A proline on a strand of the target, an N-acetyltransferase from Flavobacteriaceae, offered its nonpolar ring to a helix of a 76-residue minibinder. Around it, the site mixed hydrophobic side chains with amides and charged groups. All structures and binding effects described here were predicted by a model, and none should be taken as an experimental observation.

Target sequence: MKIILETKRLYLREFMLNDGFYFYHLNKDPEVLKYTGDIPFNSVEEATLFIKNYSDYKINGFGRWAVCLKNSNDFIGWCGLKKDLKTNEVDLGFRIFKNQWQNGYATEAALACVNYGFSELNLTKIIGRAYVVNKASINVLAKCNFNFKKNIIYHQQPAVLYIIENDTNKKNIS

Starting binder: MSRREELRREFKEIAEEDDDVVEELIETLEDEEIDELLELYEEYIEELKKAEPEDKEEVSMRFMEALAEFLARVRR

Predicted starting complex, target first:
């Protein structure tokens, strides 16, 4: 188990093969899928294969991470950073089990990932995308101090692009 | 200039991530649907021009919600 960061209530760790069970169920909920547009896994085995082949940690030194409660070790979702290798843009993403919503966990994890991206990875900019119908995700981005940038069409659906920048890191890069 | 070409020009900035998807959508819409979408967009632009700087994000979000509703109807 490789822990990447901790918050007051959470720790974030790299994915483990046993998480395949949680990934299958996380992406199976129709209430979640209508806001995310993800294609669900057909089985726990398919989800486990996805985790086995997840290469972002090796390629980029970061990725999406399992979000776990400190007090129970329960897996409650994922949150983290993804680099688009074509554009070099880094996005923040998160997905929390529905039964854990309205506890502030997504915001808590997202804030920690943004701070990690700026302080440990020396990123100058992080983006966030959300479908316009996904008000909960937009609210998380706003609470993390992301600013609206523009409207987009993302995976064939109307979406918004939000951005947060770190001016200190910009000076170090330029 | 056709109504379809007019819509394409007006929406090109929205399609940053999925340019080919926006083009395909425009080609699959009926003429009446193209007219409806243009009217929606023109109303948005007029509202945006009148909006105070602090209100522009809300105006933009209302347009994107209306666009999502329109697309849901068309794809039914």

That proline, target P158, lay against M64, L67, A68 and L71 in the binder's fourth helix. In the first helix, binder I14 made a backbone-to-backbone hydrogen bond with target I153, and an acidic loop followed.

## Mutant 1: E16K

In the binder's acidic loop, E16 formed a salt bridge with target K150. Reversing its charge with E16K was expected to reduce affinity relative to the starting design. The mutant could not be placed reliably on the target, but a likely cause was that two lysines now repelled where opposite charges had attracted.

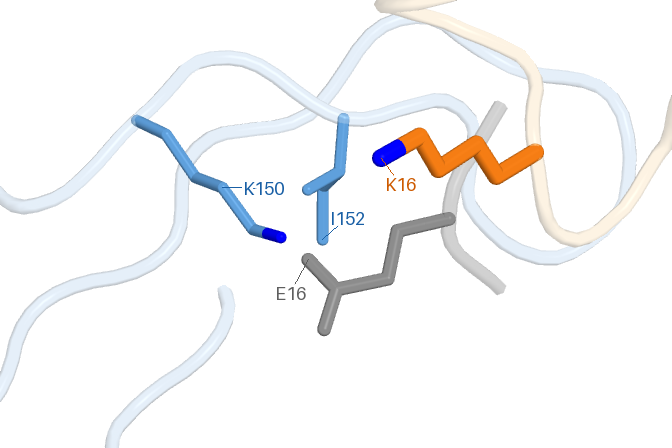
E16K near target K150 and I152, with the old side chain in gray, the new one in orange and target residues in blue. Here and below, any dashes link polar atoms that lie close in one sampled model; the description keeps to bonds found in a majority of the models.

## Mutant 2: S60N/R75Q

Both edits fell in the binder's fourth helix, where S60 hydrogen-bonded to target N151 and R75 to the backbone of target Q156. Together they were expected to reduce affinity. The new contacts were uncertain. Amides can also hydrogen-bond, but their different reach may have suited these partners poorly, and neither edit could be blamed individually.

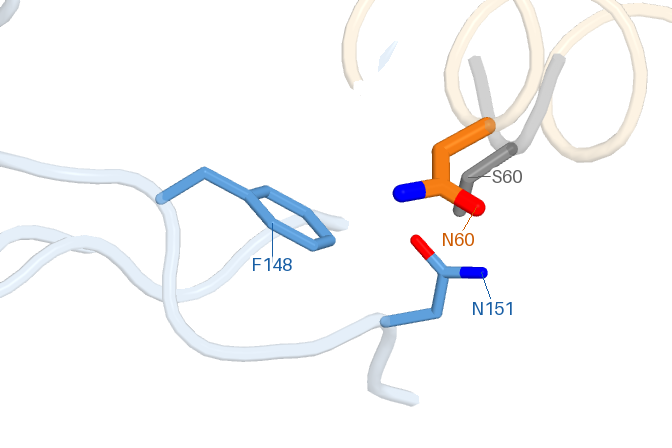
S60N beside target F148 and N151.

## Mutant 3: E17M

Binder E17 had mixed surroundings: a salt bridge with target R129, but also the like charge of target E89 nearby. Lower affinity was expected with E17M. No dependable arrangement emerged, though methionine may have sacrificed more by losing the salt bridge than it recovered by easing the repulsion.

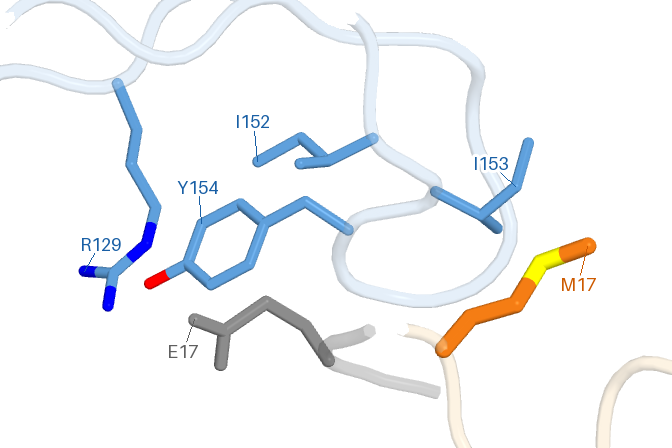
E17M among target R129, I152, I153 and Y154.

## Mutant 4: D18K/Y44G

Binder D18 only brushed target I153, Y154 and H155, while Y44, in the third helix, grazed target N151. The D18K/Y44G pair was expected to reduce affinity. Its position on the target was unresolved, and such faint original contacts explained little. Glycine may have destabilized the helix, or lysine may have been unwelcome near the site's positive charges.

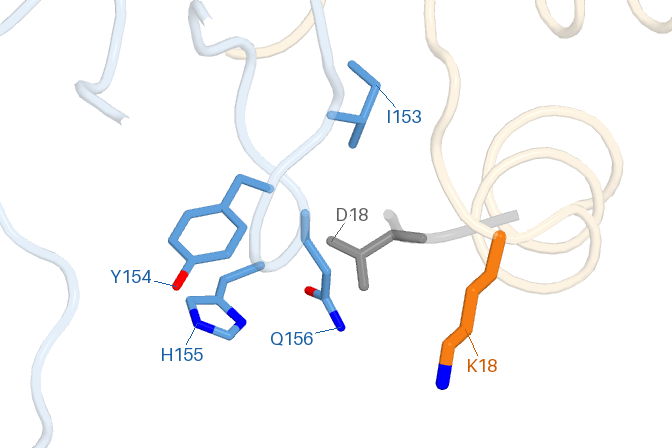
D18K laid onto the earlier design's pose, with target I153, Y154, H155 and Q156.

## Mutant 5: Y44F

Y44F removed the hydroxyl from the binder tyrosine that lightly touched target N151. The expectation was reduced affinity. There was no trustworthy pose to inspect, but since the ring remained, the result suggested a role for the hydroxyl, perhaps as a polar partner for N151.

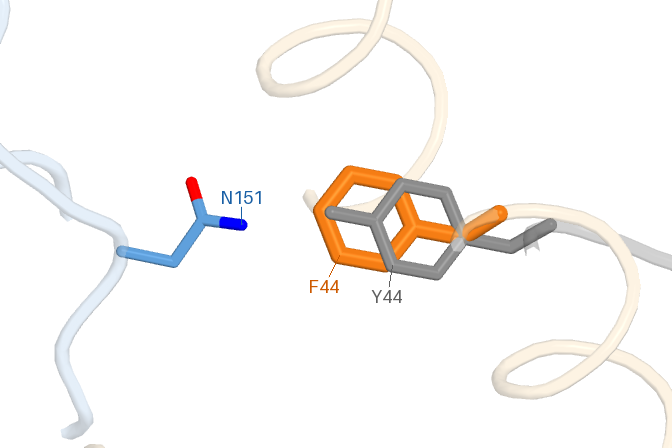
Y44F next to target N151.

## Mutant 6: M64Q

Binder M64 nestled against target V132, N151 and P158. Exchanging it for glutamine was expected to reduce affinity. Although the resulting geometry was unclear, an amide is costly to withdraw from water and probably suited this largely nonpolar patch less well than methionine.

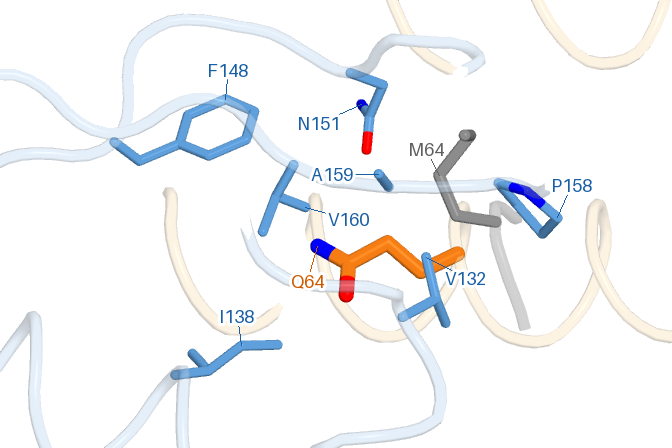
M64Q with surrounding target residues, including V132, N151 and P158.

## Mutant 7: R75A

R75A cut back the binder arginine that hydrogen-bonded to the backbone of target Q156. Affinity was expected to fall. The model did not settle on a binding mode, but alanine has no side-chain donor, so loss of that bond was a plausible cause. The earlier mutant containing the shorter Q75 was consistent with a need for arginine's reach.

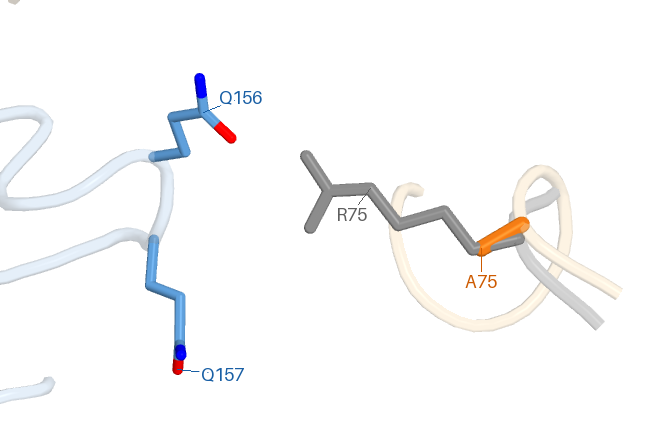
R75A near target Q156 and Q157.

## Mutant 8: E13R

E13R reversed a charge in the binder's first helix, at a residue with no persistent target contact. The edit was expected to leave affinity about the same, and it was not kept. Its placement was uncertain too, although indifference to charge made sense for a position outside the interface.

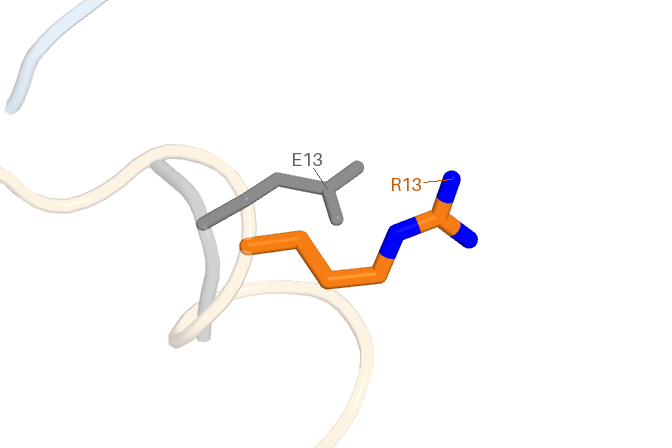
E13R, with no target residue close enough to be drawn.

## Mutant 9: D18Y/E65M

This mutant put tyrosine at binder D18, which skimmed target I153, Y154 and H155, and methionine at binder E65, which formed a salt bridge with target K135. The combination was expected to reduce affinity. No reliable contacts could be assigned. The loss could have come from bulk in the loop, from the missing salt bridge or from both.

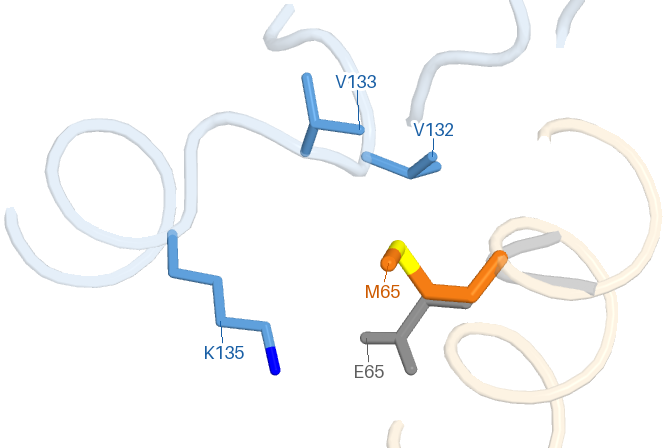
E65M beside target V132, V133 and K135.

## Mutant 10: M64V

M64V placed a short, branched side chain where the binder's methionine met target V132, N151 and P158. A reduction in affinity was expected, and the complex was poorly defined. Read alongside M64Q, this suggested that the position needed length as well as nonpolar character. Valine's modest tendency to form helices may also have mattered.

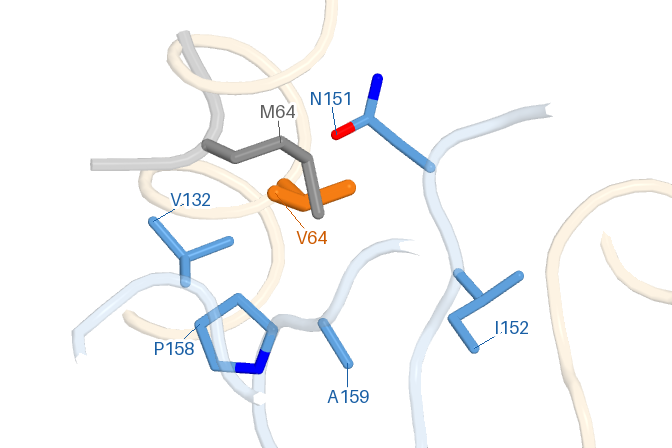
M64V among target V132, N151, I152, P158 and A159.

## Mutant 11: E16D/E65M

Here binder E16, the salt-bridge partner of target K150, was shortened, and binder E65, the partner of target K135, lost its charge. Affinity was expected to remain roughly unchanged, so the starting sequence stayed the best design so far. Without a credible pose, contacts could not explain this tolerance. It hinted that D18Y had contributed to the loss in D18Y/E65M, although the present edits might have offset each other.

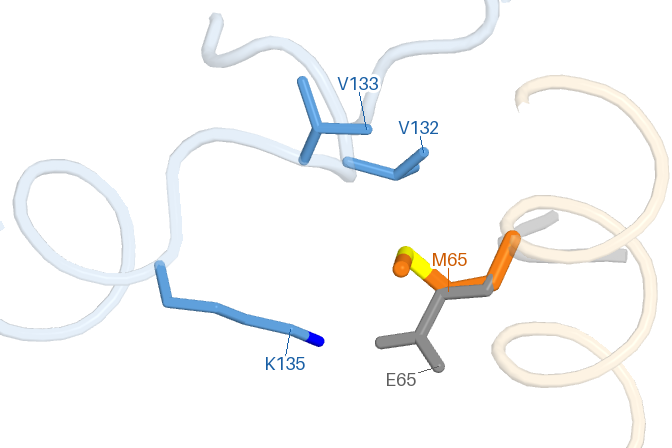
E65M with target V132, V133 and K135.

## Mutant 12: E17Y

E17Y introduced an aromatic ring at the binder loop position that paired with target R129 while lying close to the negative charge of target E89. It was expected to enhance affinity greatly, and the mutant became the best design so far.

Binder Y17 hydrogen-bonded to target E89 and rested against target I152. Elsewhere, binder I14 gained packing with target N151, and binder D18 formed hydrogen bonds to the backbone and side chain of target Q156. Tyrosine probably turned a repelling neighbor into a partner while covering nonpolar surface. Removing the charge seemed insufficient by itself, since methionine had done that too.

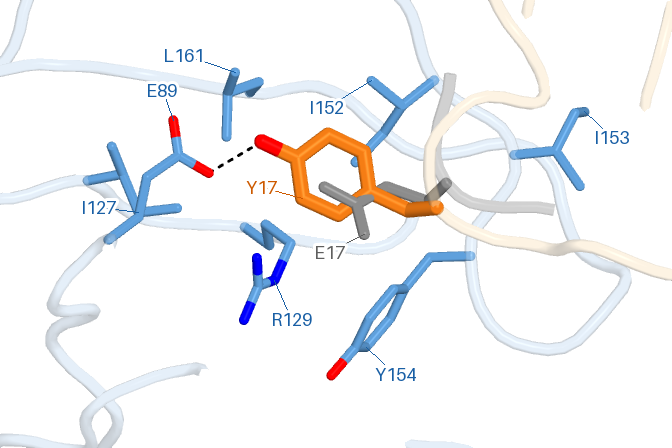
E17Y with nearby target residues, including E89, R129 and I152.

## Mutant 13: E16P/E57V

On the design carrying Y17, these edits replaced binder E16, paired with target K150, and binder E57, which leaned on target F148 and hydrogen-bonded to target Y162. They were expected to reduce affinity sharply. No clear bound arrangement was found. Neither replacement could preserve the original polar interaction, and proline may also have distorted the loop, but their shares of the loss could not be separated.

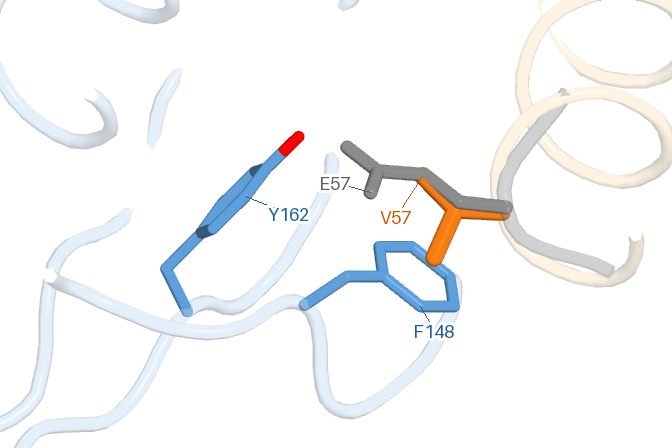
E57V laid onto the earlier design's pose, with target F148 and Y162.

## Mutant 14: M61I/A68Y

In the fourth helix of the Y17 design, M61 lay against target I138 and V160, and A68 against target P158. A large enhancement of affinity was expected from M61I/A68Y, and both edits were carried forward with E17Y.

Binder Y68 kept the contact with target P158 and extended to V133, whereas binder I61 made only glancing contact with target V132, K135, N151, V160 and Y162. Aromatic rings often pack well against proline, making the broader coverage by Y68 an attractive explanation. Neither edit was tested alone, however, so the gain belonged to the pair.

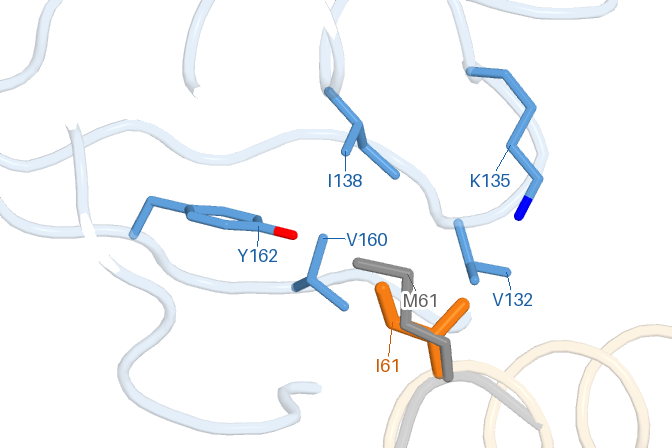
M61I among target V132, K135, I138, V160 and Y162.

## Mutant 15: E16D

E16D, now made alone on the best design so far, shortened the binder side chain that formed a salt bridge with target K150. It was expected to reduce affinity substantially and was discarded. D16 still made the salt bridge, so the contacts did not account for the drop. Because the same edit had been tolerated alongside E65M in the starting design, its effect probably depended on the rest of the binder.

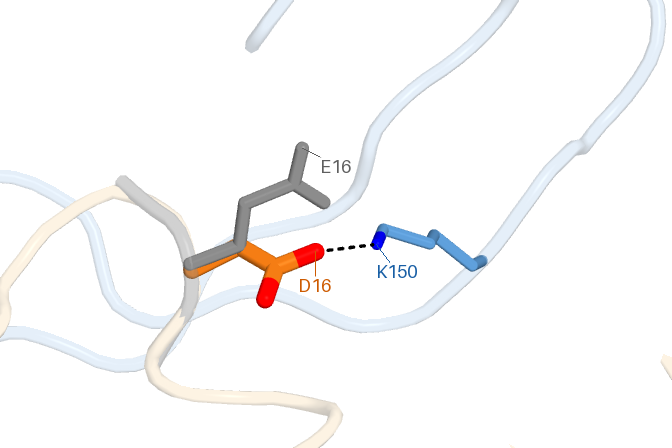
E16D beside target K150.

## What the target wanted

The best design overall was E17Y/M61I/A68Y, with a confidently modelled interface and a predicted affinity far above that of the start.

Final binder: MSRREELRREFKEIAEYDDDVVEELIETLEDEEIDELLELYEEYIEELKKAEPEDKEEVSIRFMEALYEFLARVRR

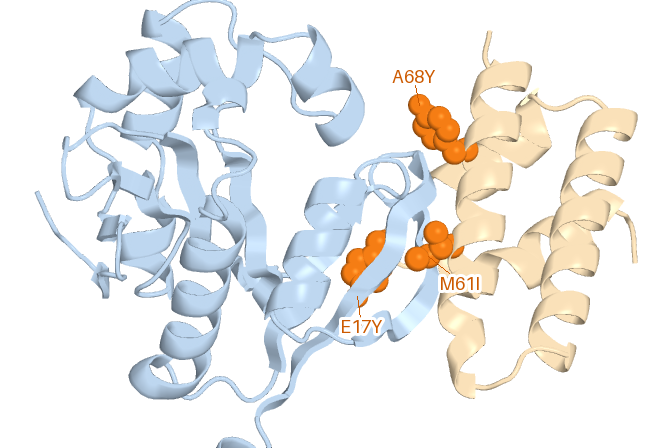
The whole final complex, with the target in pale blue, the binder in pale orange and side chains that differ from the start as orange spheres.

In the binder's loop, the predictions favored glutamate at 16 for target K150 and tyrosine at 17 for target E89 and I152. Flanking them, binder I14 held the backbone of target I153, and binder D18 hydrogen-bonded to target Q156.

Along the fourth helix, they favored nonpolar cover for target P158: a long, flexible methionine at 64, the untested leucines at 67 and 71, and tyrosine at 68 introduced together with isoleucine at 61. Polar contacts framed this patch, joining binder E57 to target Y162, binder Y44 and S60 to target N151, and binder R75 to target Q156. Binder E65 retained its salt bridge with target K135, though its importance was unclear.

The predictions argued against reversing the charge at binder position 16 or shortening that residue in the final design, and against methionine at 17, a polar or short side chain at 64, removal of the Y44 hydroxyl and truncation of R75. Overall, they favored adding aromatic packing while preserving the reach of the surrounding polar side chains.